The target is the cyclic di-GMP phosphodiesterase response regulator RpfG, from Cytophagales.

Target sequence: MSKIINRIIFVDDDTIQHMINRKNLQRLKPEIELFFFENPFNALEWMEGNDADLLILDVNMPEMSGWDFLDLLQKRGKTIEVKMLTSSMDPSDIELSMNYSMVSGFLIKPLKNEIMAEILGVLP

Starting minibinder: SPEEEAVKAIAGRMFRFAAGYVEQGDKEKADRLLRMLLELIRQMEGDFTEVRARAERHLRELAQ

Predicted structure:
């Protein structure tokens, strides 16, 4: 049984990537709801009253790491499917991810159209 | 290439972790890790046919 993704949250401090990802995802699935947060504290506050199908979460951010962000989500009792977003494979990050049941995988920057289509469950 | 060898080295570590999870009886973590590996190598440039075949074989064994 496949999961339907209609709402995605991005937490990533790269605003240019946000613009590119919004454009590409909306082309693949025009009805997709996308929420982009450059500041992880704003994302945490938004998530207190809102939910989503998938969180795409940058491993490295200036205010806090993606892992610190996940720790805060767990402490708040929030559950969501998470894919970690990274510039490169790092074995220590992969190993650490096994401690987080919410993390289903890793995405390598920049997000390729084929990978976006797979996430959305659509043909590219 | 050096990039391919780095990815294969990481895959080797992930296979060892998966085997450890199976030994502990945690098939769910082994399955998660192997699927994560497959997802990662699809995003990487290079020839990972052997890594993919090995991961897929292990996933089939876990499904038994």
């Amino acid at each position: 049984m496949s999961k339907i993704i209609n709402r995605i949250i991005f937490v990533d401090d790269d605003t240019i990537q946000h613009m590119i990802n919004r454009k590409n995802l909306q082309r693949l699935k025009p009805e997709i709801e996308l929420f982009f947060f450059e500041n992880p504290f704003n994302a945490l506050e938004w998530m207190e009253g809102n939910d989503a199908d998938l969180l795409i979460l940058d491993v490295n951010m200036p205010e806090m790491s993606g892992w610190d962000f996940l720790d805060l989500l767990q402490k708040r009792g929030k559950t969501i499917e998470v894919k970690m977003l990274t510039s490169s494979m790092d074995p220590s990050d992969i190993e650490l991810s096994m401690n987080y049941s919410m993390v289903s995988g890793f995405l390598i920057k920049p997000l390729k159209n084929e990978i976006m289509a797979e996430i959305l469950g659509v043909l590219p | 290439s050096p990039e391919e060898e780095a990815v294969k080295a990481i895959a080797g570590r992930m296979f060892r972790f998966a085997a450890g999870y199976v030994e502990q009886g945690d098939k769910e973590k082994a399955d998660r890790l192997l699927r994560m590996l497959l997802e990662l190598i699809r995003q990487m440039e290079g020839d990972f046919t052997e890594v993919r075949a090995r991961a897929e074989r292990h996933l089939r064994e876990l499904a038994q």

All structures and binding outcomes here are computed rather than measured.

The first mutant is Tyr21Phe, on the binder's first helix, where the tyrosine rests against the target's Met98. The binding prediction is no change, so the starting design remains the baseline. Phenylalanine keeps the contact, which suggests that the hydroxyl adds little.

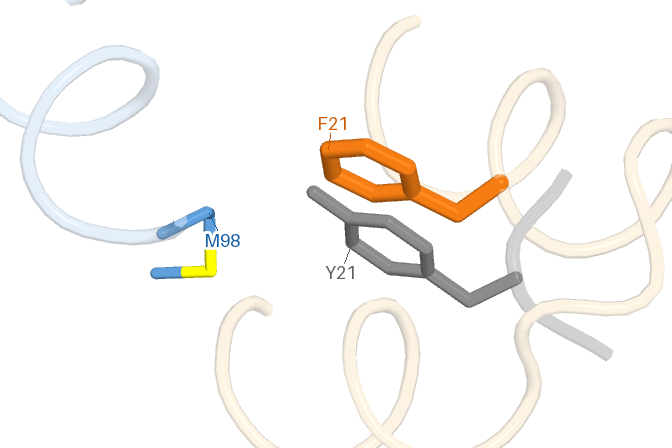
Tyr21Phe beside target Met98, with the old side chain in gray, the new one in orange and the target residue in blue. The close-ups each come from a single predicted structure, whose polar contacts are dashed; the description keeps to bonds found in a majority of the models.

Leu40Val shortens a second-helix leucine that touches the target's Met89, Ile94, Phe106 and Ile108. This mutant roughly matches the baseline in predicted binding, and leucine stays. Valine reaches only Met89, but binder Arg32 gains a hydrogen bond to the backbone of target Ser97, possibly offsetting the lost packing.

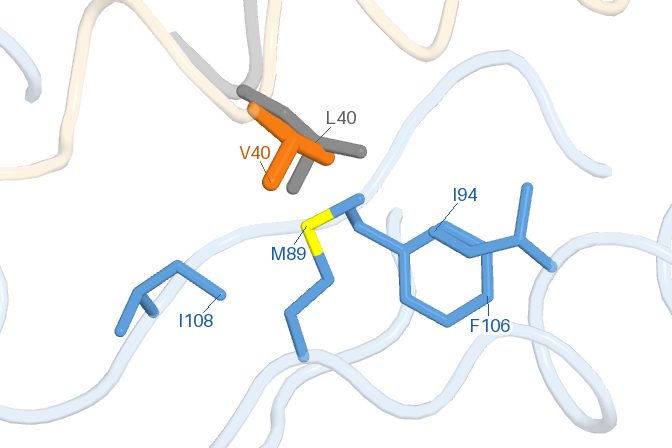
Leu40Val among target Met89, Ile94, Phe106 and Ile108.

Gln43Met replaces a second-helix glutamine that hydrogen-bonds to the target's backbone at Phe106 and Ile108 and nestles against its Leu107, Ile108 and Ile115. With this mutation, the modelled interaction is severely undermined, and it is dropped. The mutant cannot be placed reliably on the target. Methionine has no amide to pair with the target strand, so an anchor has probably been lost.

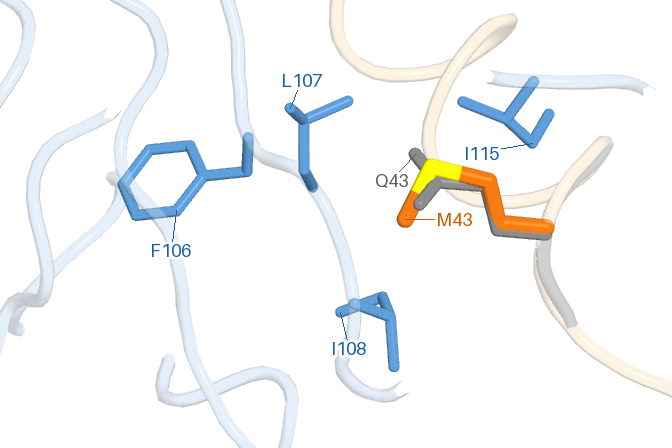
Gln43Met laid onto the baseline's pose, with target Phe106, Leu107, Ile108 and Ile115.

Ile10Tyr enlarges a first-helix residue lying against the target's Met89 and Pro91. After the swap, expected affinity is level with the baseline, which keeps isoleucine. Tyrosine also reaches target Asp90 and Ile94, and new contacts elsewhere include a salt bridge from binder Glu45 to target Lys112. The contacts do not explain why this broader footprint brings no gain.

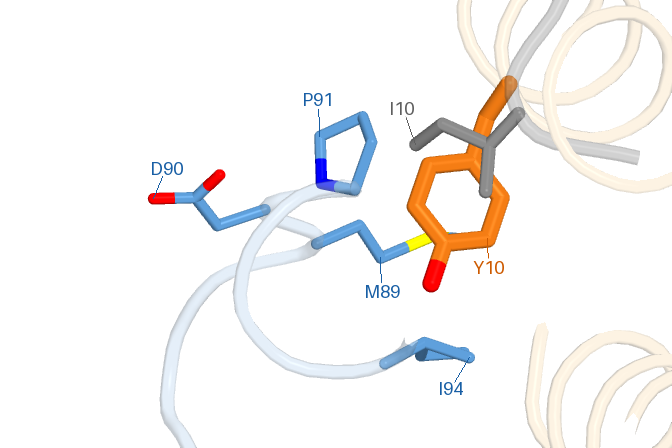
Ile10Tyr with target Met89, Asp90, Pro91 and Ile94.

Phe17Leu removes a first-helix ring that leans on the target's Glu95. The prediction is greatly improved binding, and this mutant becomes the baseline. Leucine touches the same glutamate, while binder Leu40 loses contact with target Phe106. A smaller side chain may sit more comfortably against the target helix, though the contacts alone do not account for the gain.

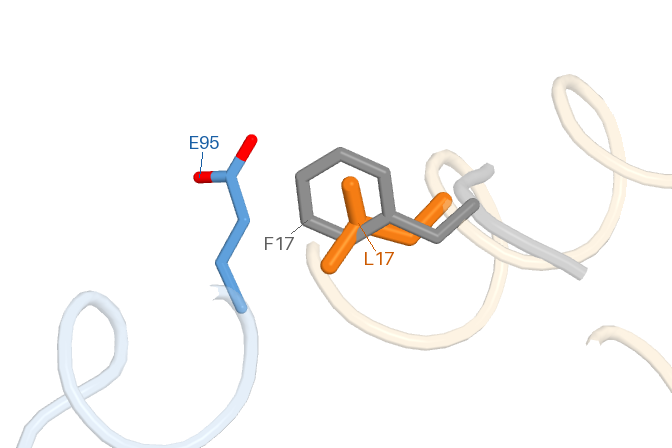
Phe17Leu beside target Glu95.

Arg32Ser changes a second-helix arginine that lies along the target's Met98 and hydrogen-bonds to its backbone at Tyr100 and Val103. The computed result is a large loss of binding, so arginine stays. Serine only grazes Met98 and is presumably too short to reach the loop's carbonyls.

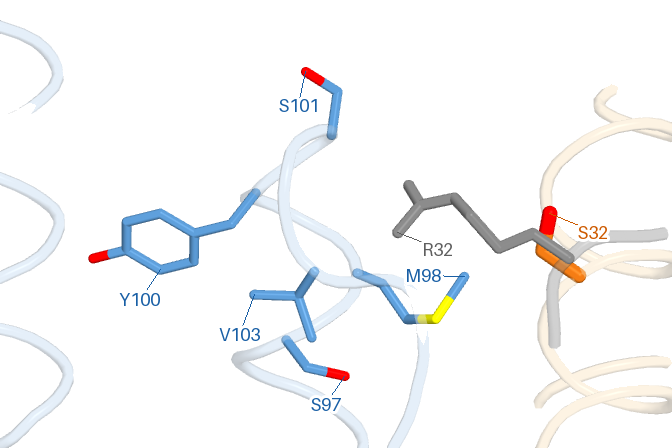
Arg32Ser with target Ser97, Met98, Tyr100, Ser101 and Val103.

Glu39Lys reverses the charge of a second-helix residue that forms a salt bridge with the target's Lys83. The binder carrying it is predicted to underperform the baseline and is set aside. Two positive charges now sit close together and likely repel. Binder Met36 also loses contact with target Met98, Val103 and Ser104.

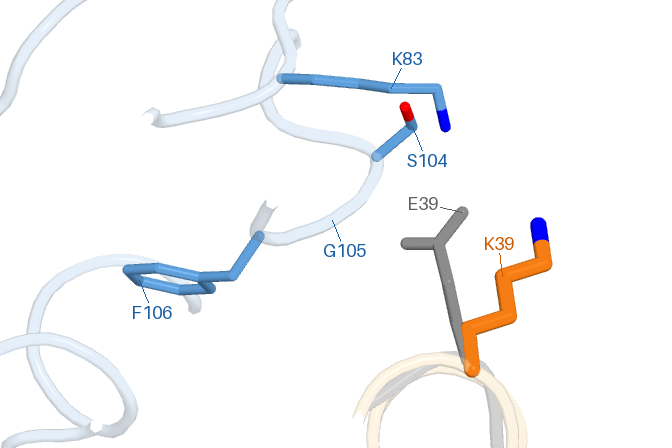
Glu39Lys near target Lys83, Ser104, Gly105 and Phe106.

Leu40Val returns, now in the Leu17 binder, where Leu40 touches the target's Met89 and Ile108. The mutation weakens the predicted interaction and is not kept. Valine again retains only Met89, and binder Arg32 again bonds to target Ser97. Reaching Ile108 may matter more in this background, since the same mutation was neutral in the starting design.

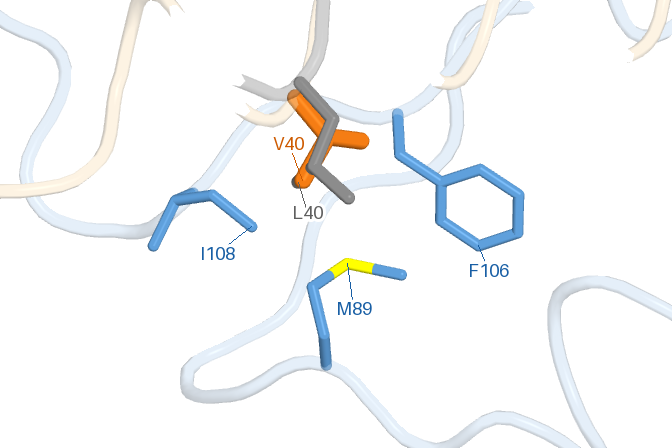
Leu40Val with target Met89, Phe106 and Ile108.

Glu39Leu puts a hydrophobic side chain in place of the glutamate paired with target Lys83. After this change, the binder is expected to gain affinity, and it becomes the baseline. Leucine meets target Ile115, while binder Arg13 picks up a salt bridge to target Glu95. With leucine ahead of glutamate and lysine behind, the site seems to reward nonpolar contact over charge pairing while penalizing positive charge.

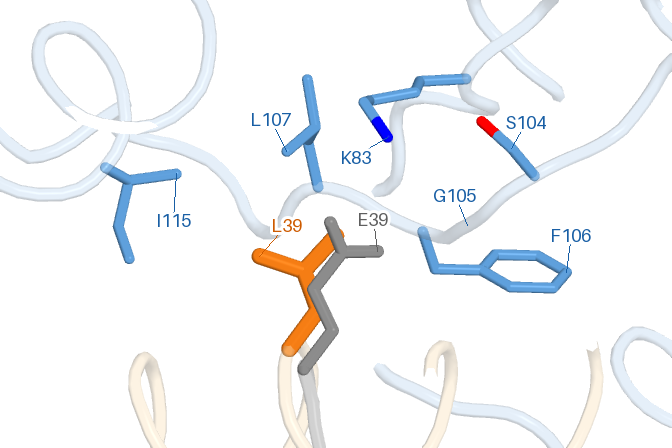
Glu39Leu with nearby target residues, including Lys83, Leu107 and Ile115.

Arg32Tyr puts a ring where arginine bonds to the target's backbone at Tyr100 and Val103 and touches its Ser101. The model reports badly impaired binding, so the baseline stands. Tyrosine contacts target Ile94 and Met98 and hydrogen-bonds to Ser97, while binder Tyr21 and Met36 lose their hold on Met98. The new contacts apparently cannot replace arginine's bonds to the loop.

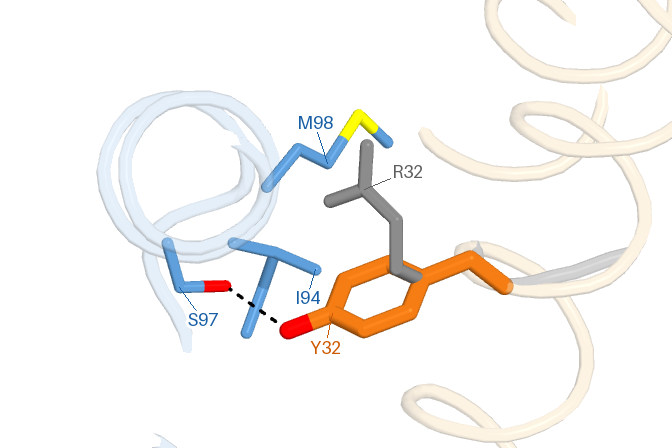
Arg32Tyr with target Ile94, Ser97 and Met98, the old binder laid onto the new pose.

Arg42Lys alters a second-helix arginine that touches target Ile115 and forms a salt bridge with target Glu118. The predicted effect on binding is essentially nil, and arginine remains. Lysine gives up Ile115 but preserves the bridge, so either positive side chain seems adequate.

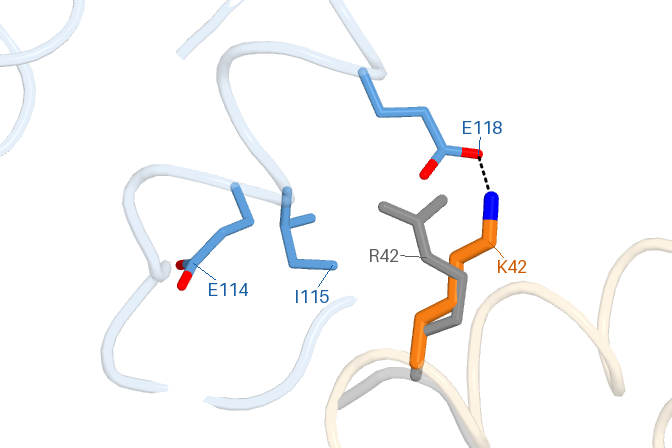
Arg42Lys near target Glu114, Ile115 and Glu118.

Arg13Phe replaces a first-helix arginine that sits against the target's Pro91 and pairs with its Glu95. This mutant outperforms the baseline in predicted binding and takes its place. Phenylalanine loses the salt bridge but keeps the proline contact. Aromatic faces often stack well on proline rings, which may outweigh the lost charge pair.

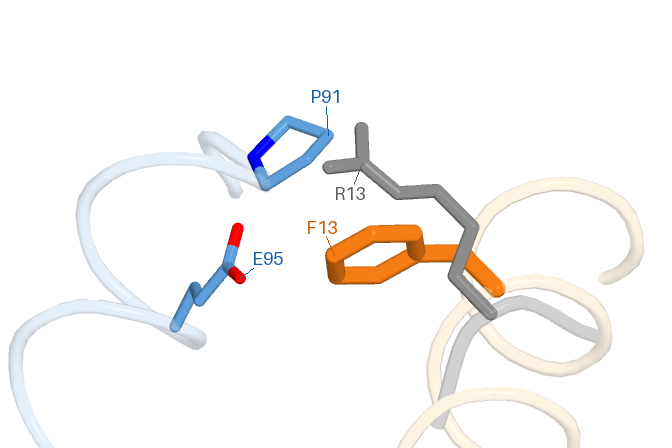
Arg13Phe beside target Pro91 and Glu95.

Arg32Tyr is next tried in the Phe13 binder, whose Arg32 touches target Met98 and Ser101 and still bonds to the backbone of Tyr100 and Val103. The substitution sharply weakens the modelled interaction and is discarded. This time tyrosine lies against target Met98, Val103 and Ser104, and binder Met36 loses Met98 and Val103. Every replacement tried here lacks the bonds to the loop backbone, making that the likeliest common cause.

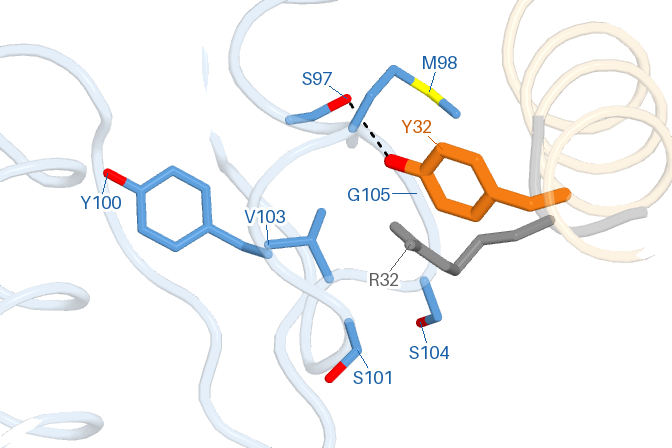
Arg32Tyr with nearby target residues, including Met98, Tyr100, Val103 and Ser104.

Lys29Arg changes a second-helix lysine in contact with the target's Met98. Afterward, predicted affinity is on a par with the baseline, so lysine stays. Arginine keeps the contact and adds a hydrogen bond to the Met98 backbone, perhaps worth little more than the bonds to water it would replace.

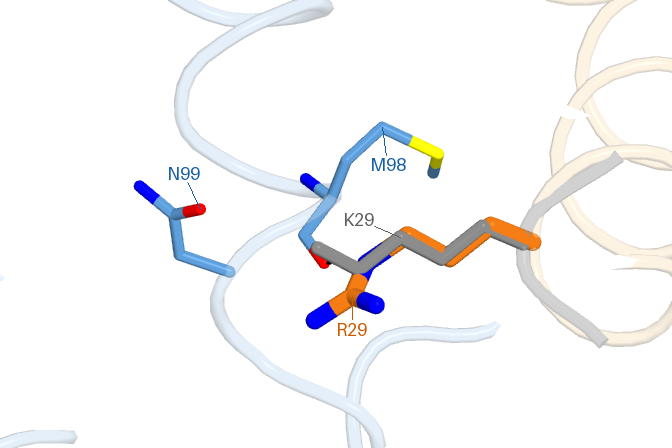
Lys29Arg beside target Met98 and Asn99.

Met44Arg puts a charge in a binder loop, where methionine just brushes the target's Met89 and Ile108. Computed binding comes out about the same, and the mutation is left behind. Arginine only skims Ile108, consistent with a position on the fringe of the interface.

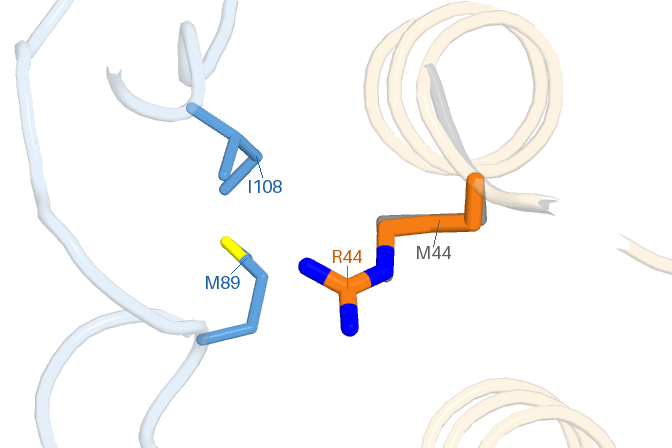
Met44Arg near target Met89 and Ile108.

Lys8Glu reverses a charge on the first helix, at a residue with no lasting target contact. The binding prediction is no change, and the baseline holds. Glutamate makes no steady contact either, which probably explains the indifference.

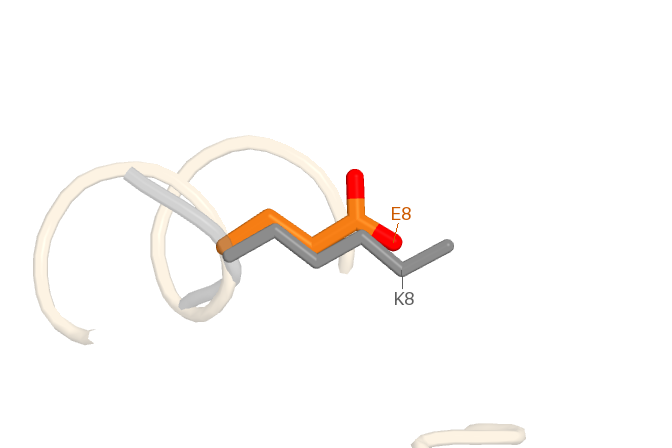
Lys8Glu, with no target residue close enough to draw.

The best design overall carries Arg13Phe, Phe17Leu and Glu39Leu. It has a confidently modelled interface and is predicted to bind far better than the start.

Final sequence: SPEEEAVKAIAGFMFRLAAGYVEQGDKEKADRLLRMLLLLIRQMEGDFTEVRARAERHLRELAQ

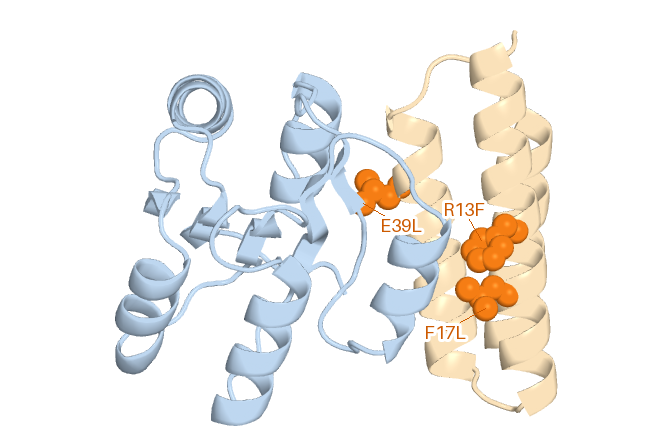
The final complex, with the target in pale blue, the binder in pale orange and the side chains that differ from the start as orange spheres.

The predictions favor a binder that hydrogen-bonds to this target's backbone and surrounds those bonds with nonpolar contacts. The apparent anchors are binder Arg32, reaching the target loop at Tyr100 and Val103, and binder Gln43, pairing with the target strand at Phe106 and Ile108. Between them, binder Met36, never varied, covers target Met98 and Val103 through Phe106.

Around that core, the preferred binder side chains are an aromatic ring at 13 against target Pro91, leucine rather than phenylalanine at 17, leucine at 39 near target Lys83, and a leucine at 40 long enough to reach target Ile108. Either arginine or lysine serves at 42, opposite target Glu118, and binder positions 8, 10, 21, 29 and 44 tolerate the swaps tried. The predictions argue against a positive charge at 39, against shortening 40 once Leu17 is present, and most strongly against giving up the backbone-binding groups at 32 and 43.